# Side-chain requirements of a nanobody against an Acinetobacter surface-adhesin protein E-like domain

The surface covered by this nanobody is a stretch of tyrosine-rich β-strands, bordered by loops and a hydrophobic segment of helix. It belongs to a surface-adhesin protein E-like domain-containing protein from Acinetobacter. All structures and outcomes described here are computational predictions, and real binding may differ.

Target sequence: MKYIYLILREFFYMKKFILACGLIIPSISFGADWGYVVSTDDTSYWIDKEFYKYDFKNNKVDIWVKSVSKKSNEMKFYTKSKLLNRYSCINKEYRNIAYSEYTEDNKVTYSASVPEENIRVIFPETIAEELWKVACKTKGKGLKFTKYQQQIVDVSTLEVQ

Starting nanobody: QVQLQESGGGLVQAGGSLRLSCTTSGFTYDILVYSWFRQAPGEEREFVGSINVRAGSTDYADSVKGRFTISRDNAKNTFYLQMNSLKTEDTAVYYCAALSLEDGSDGLFGLKPYWGQGTQVTVSS

Residues are numbered sequentially along each chain, without an antibody numbering scheme. Each candidate is made from, and compared with, the best design so far, termed the reference.

## 1. P113A

Binder P113, in CDR3, rests against target Y99, E101 and Y110. Following P113A, the predicted complex is more stable, and this candidate becomes the reference. Alanine keeps the Y110 contact and forms a backbone hydrogen bond to E101, probably because it has the amide hydrogen that proline lacks.

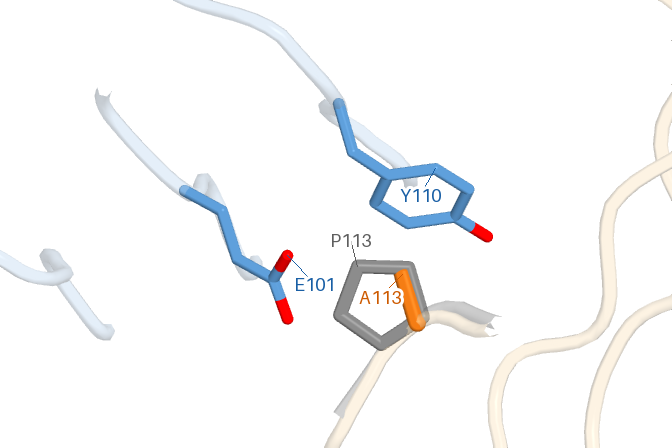
P113A with target E101 and Y110; close-ups show the old side chain in gray, the new in orange and target residues in blue. The close-ups each come from a single predicted structure, whose polar contacts are dashed; the text follows the consensus of the predictions, so the two can differ.

## 2. L111F

Binder L111, in CDR3, contacts target N96, Y99 and V114, with a backbone hydrogen bond to Y99. If L111F is applied, binding is expected to go down. Phenylalanine retains these interactions and also reaches target L83, so the contacts alone do not explain the decline; a rigid ring may fit less comfortably.

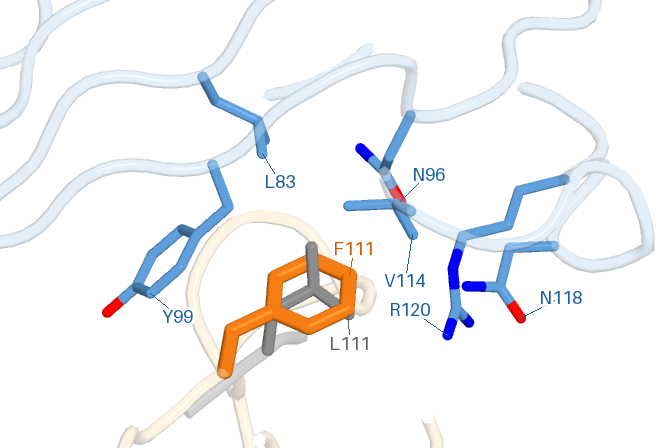
L111F among target L83, N96, Y99 and V114.

## 3. F109L

Binder F109, in CDR3, lies against target Y45, V65, K66, S67 and L83. With F109L, the modelled association seems to hold, and the reference is retained. Leucine makes no persistent contact, suggesting that the ring contributes little in this arrangement of the loop.

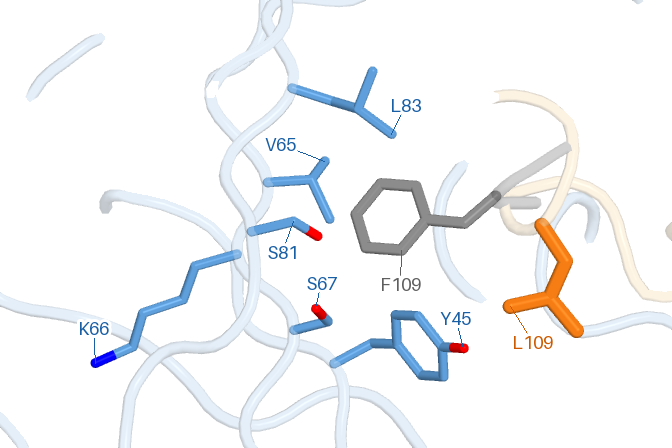
F109L with target Y45, V65, K66, S67 and L83.

## 4. S35V

Binder S35, in CDR1, only grazes target Y110. The S35V candidate is predicted to underperform the reference by a wide margin. No reliable binding mode emerges, perhaps because a branched, nonpolar side chain disturbs packing within the nanobody beside the interface.

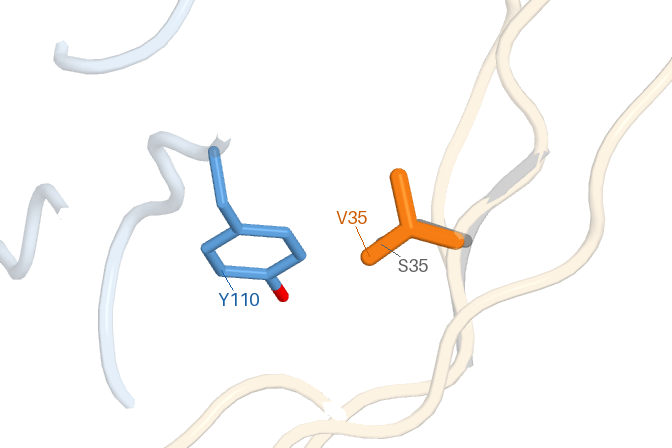
S35V with target Y110.

## 5. N52F

Binder N52, in CDR2, contacts the target loop residue P115. Following N52F, the computed complex is less stable. Phenylalanine still meets P115, but binder L32 no longer does, which suggests that the ring displaces its neighbour from a shared surface.

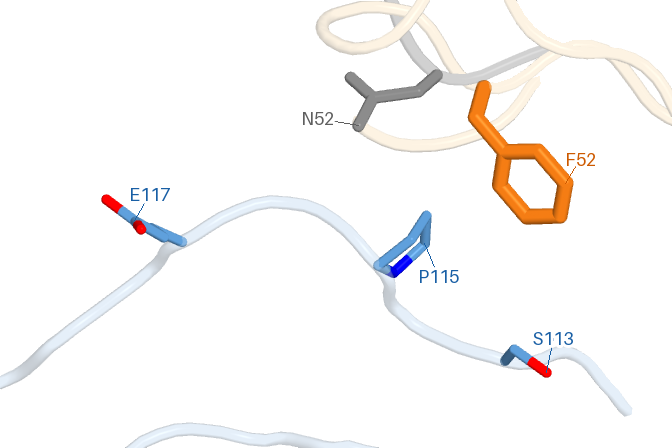
N52F beside target S113, P115 and E117.

## 6. G110E/L111E/A113Y

Binder G110, L111 and A113 form backbone hydrogen bonds to target R120, Y99 and E101, respectively. If G110E/L111E/A113Y is applied, predicted binding falls sharply. The nanobody cannot be placed with confidence. Burying charge and adding bulk are both plausible causes, but their effects are inseparable here.

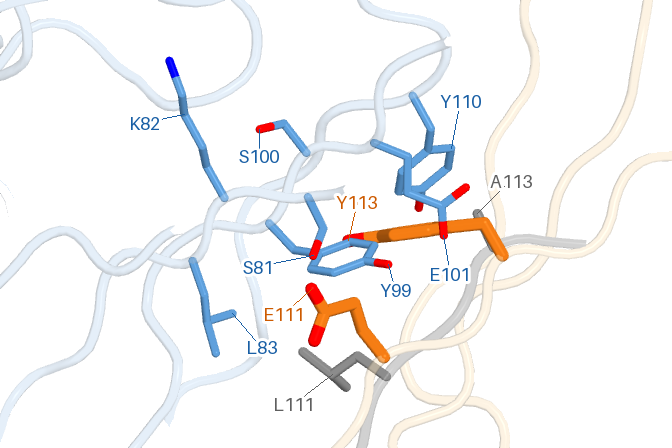
L111E and A113Y with target L83, Y99, E101 and Y110.

## 7. A113K

Binder A113 sits against target Y110 while bonding to E101. With A113K, the modelled association seems to deteriorate severely. No dependable complex is obtained. Although lysine could in principle pair with the glutamate, its long side chain probably lacks room.

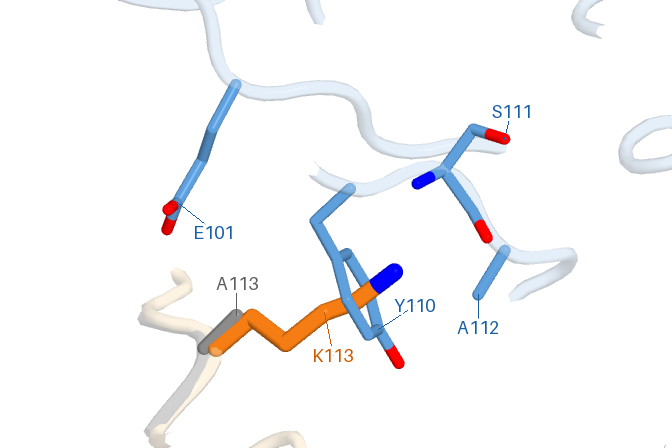
A113K with target E101, Y110, S111 and A112.

## 8. A113Y

A113Y replaces the same binder methyl group, beside target E101 and Y110, with an aromatic side chain. This candidate greatly underperforms the reference in prediction. Its placement is uncertain, again consistent with crowding, and this mutation alone could account for the result of candidate 6.

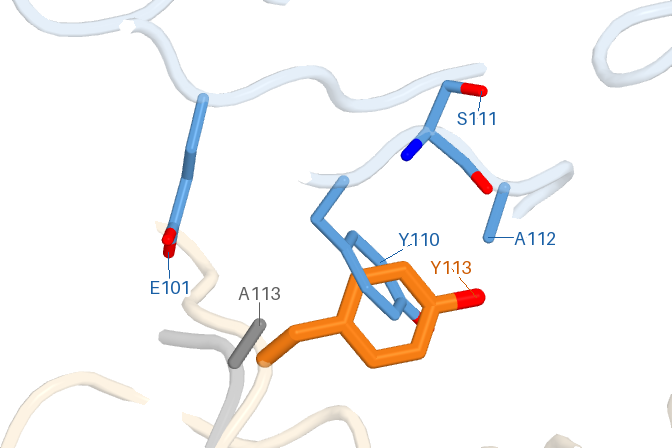
A113Y with target E101, Y110, S111 and A112.

## 9. V33T/N52S/S57K

Binder V33 in CDR1 and N52 in CDR2 both touch target P115, whereas S57 in CDR2 has no lasting contact. Following V33T/N52S/S57K, the predicted complex is more stable, and all three mutations enter the reference.

S52 keeps the P115 contact, T33 brushes target Y110 and P115, and K57 remains unengaged; binder A97 loses its contact with Y110. Small polar residues may suit this edge of the site, but the contacts offer no clear explanation, and no single mutation can be credited.

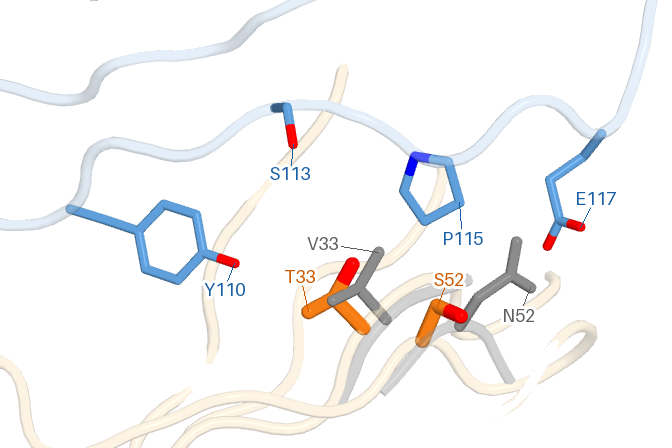
V33T and N52S near target Y110, S113, P115 and E117.

## 10. G107S

Binder G107, in CDR3, lightly touches target Y94, T126 and A128. If G107S is applied, binding is expected to stay about flat, so the reference stands.

Serine has no consistent partner. Elsewhere, binder A97 regains target Y110, binder E102 forms a salt bridge with target K80, and binder L108 exchanges packing against target Y45 and I127 for a backbone hydrogen bond to R120. Binder F109 loses its contact with that arginine. These gains and losses appear to cancel.

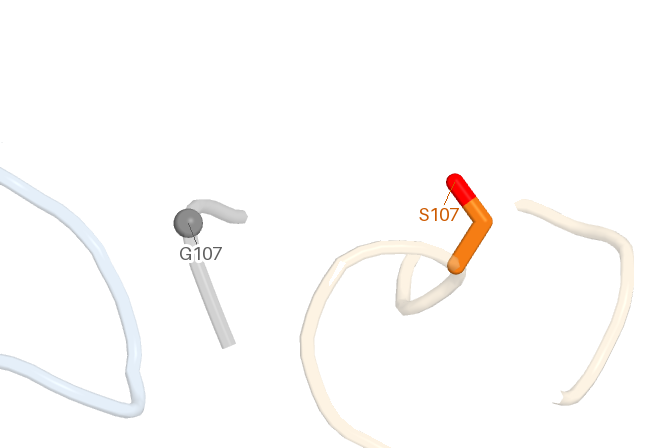
G107S, with no target residue close enough to be drawn.

## 11. A113L

A113L enlarges the binder residue that meets target E101 and Y110 while keeping it aliphatic. With this mutation, the modelled association seems to deteriorate greatly. No trustworthy binding mode remains. Since lysine, tyrosine and leucine behave alike despite differing chemistry, size is the likely constraint.

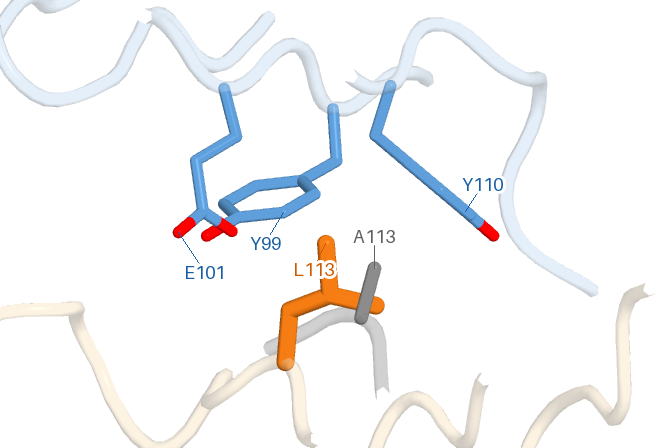
A113L with target Y99, E101 and Y110.

## 12. L99F

Binder L99, in CDR3, lies against target Y99 and Y110. The L99F candidate is predicted to fall far below the reference. Its orientation on the target is unresolved. Aromatic rings can stack, but the space by these tyrosines may accommodate only a smaller, more flexible group.

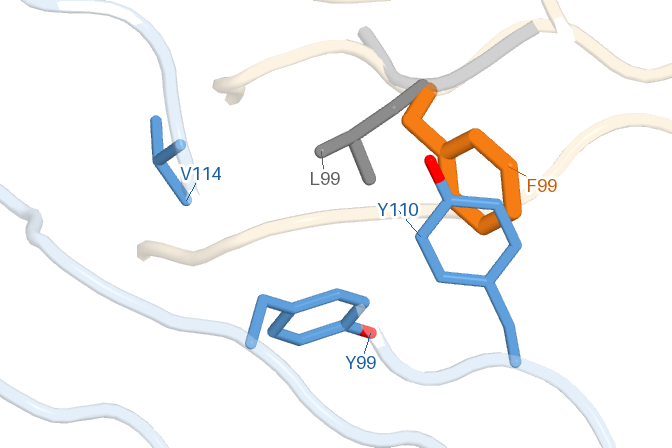
L99F with target Y99, Y110 and V114.

## 13. G107A/K112E/A113K

Binder G107 skims target Y94, T126 and A128, binder K112 skims target Y99 and E101, and binder A113 engages target E101 and Y110. Following G107A/K112E/A113K, the computed complex is much less stable. It has no well-defined geometry. A113K is probably sufficient, given candidate 7, so the other mutations cannot be judged.

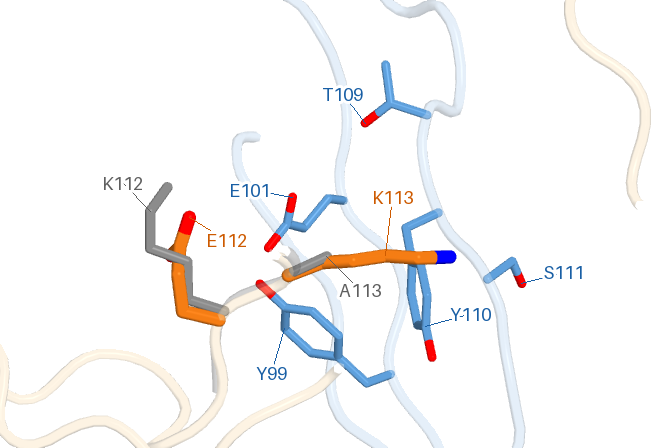
K112E and A113K with target Y99, E101, T109 and Y110.

## 14. L111I

Binder L111 now contacts target L83, N96, Y99 and V114, keeping its backbone bond to Y99. If L111I is applied, predicted binding drops steeply.

Isoleucine loses L83 and the bond to Y99, and binder A113 loses its bond to target E101. A new backbone bond from binder F109 to target R120 and contact between binder W115 and target T109 do not compensate. Branching next to the main chain probably shifts this segment out of position.

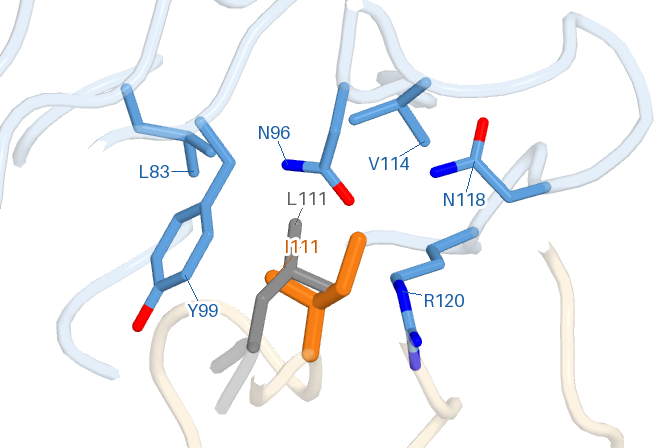
L111I among target L83, N96, Y99, V114 and R120.

## 15. L111Y

L111Y places a phenol where the binder's leucine meets target L83, N96, Y99 and V114. With this mutation, the modelled association seems to deteriorate. Tyrosine preserves those contacts and the backbone bond and adds a hydrogen bond to N96, while binder D106 and W115 reach target T126 and T109, respectively. As with phenylalanine, accommodating a ring may cost more than the extra contacts return.

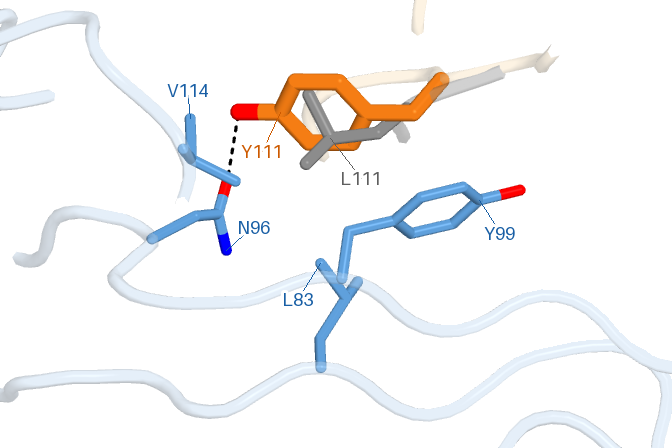
L111Y among target L83, N96, Y99 and V114.

## 16. L32Y/L99V/L111W

Binder L32 touches target P115, binder L99 meets target Y99 and Y110, and binder L111 occupies the site just described. The L32Y/L99V/L111W candidate is predicted to underperform the reference heavily. No credible arrangement is found. Tryptophan is a reasonable suspect, given the other rings tried at 111, but its effect is not isolated.

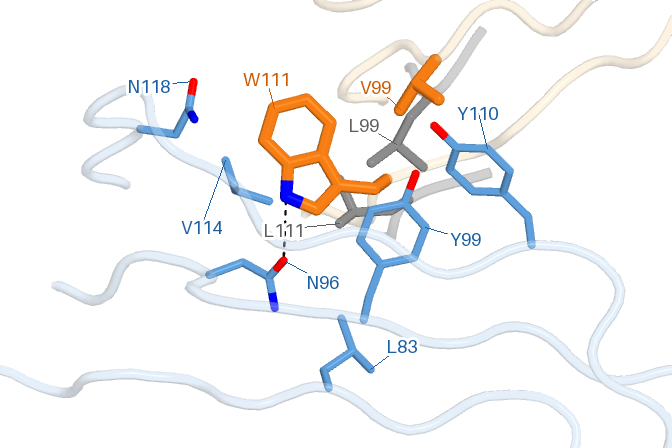
L99V and L111W with target L83, N96, Y99, Y110 and V114.

## 17. L32R

Binder L32, in CDR1, rests on target P115. Following L32R, the predicted complex is far less stable. The nanobody has no convincing placement. A charged group is probably a poor partner for the nonpolar proline ring, and nearby target R120 may repel it.

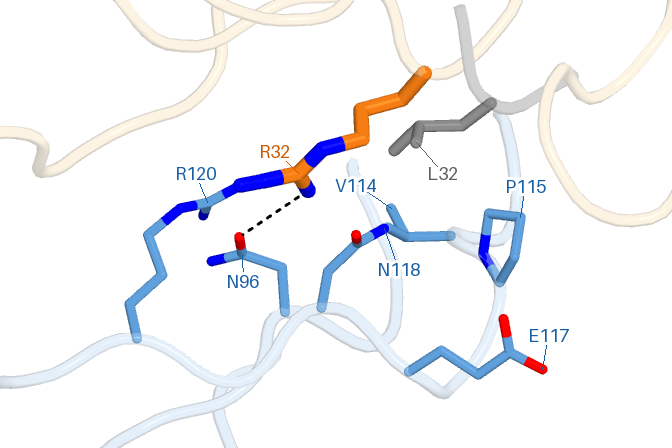
L32R with target V114, P115, E117 and R120.

## 18. D106G

Binder D106, in CDR3, contacts target I127 and shares a main-chain hydrogen bond with it. If D106G is applied, binding is expected to go up, and the mutation is carried forward.

Glycine only brushes target T126 and I127. Binder L108 releases target Y45 and I127, while binder F109 leaves target R120 and takes up Y45, Y94 and I127. The flexibility of glycine plausibly lets the loop seat this ring in the hydrophobic patch.

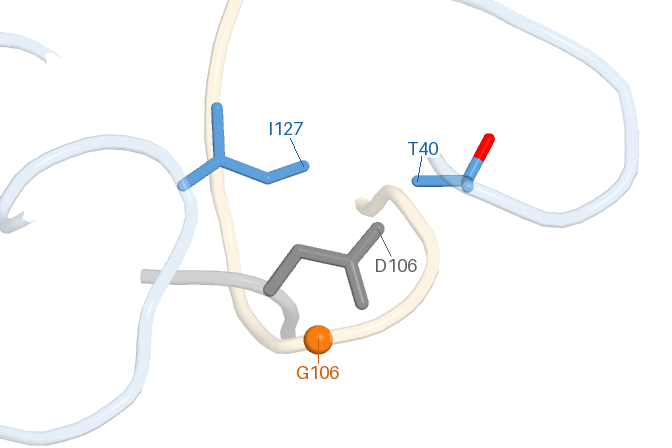
D106G near target T40 and I127.

## The resulting design and the preferences of the target

Candidate 18 is the best overall. It carries V33T/N52S/S57K/D106G/P113A, has a confidently modelled interface and is predicted to far outperform the starting nanobody.

Final sequence: QVQLQESGGGLVQAGGSLRLSCTTSGFTYDILTYSWFRQAPGEEREFVGSISVRAGKTDYADSVKGRFTISRDNAKNTFYLQMNSLKTEDTAVYYCAALSLEDGSGGLFGLKAYWGQGTQVTVSS

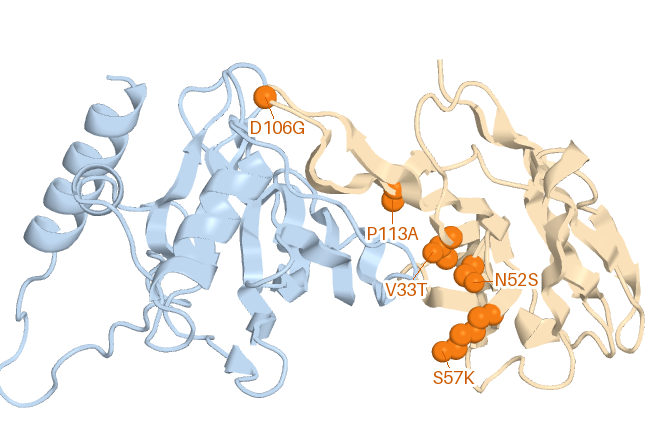
The final complex, with the target in pale blue, the binder in pale orange and side chains that differ from the start as orange spheres.

The predictions favor an interface carried by CDR3, with backbone hydrogen bonds from binder G110, L111 and A113 to target R120, Y99 and E101. Among the residues tried, they prefer alanine at 113, leucine at 111 and 99, and glycine at 106. Binder F109 then covers target Y45, L83, Y94, I127, A128 and L131, although the need for its ring is untested in this arrangement.

Around this core, binder framework residues F37 and W115 meet target Y110, and binder E102 pairs with target K80. Target P115 appears best served by leucine at binder position 32 and a small residue at 52.

The predictions disfavor long or bulky side chains at binder position 113, isoleucine or rings at 111, phenylalanine at 52 or 99, valine at 35 and arginine at 32. On this surface, a close fit that preserves the central backbone bonds appears to matter more than additional contacts.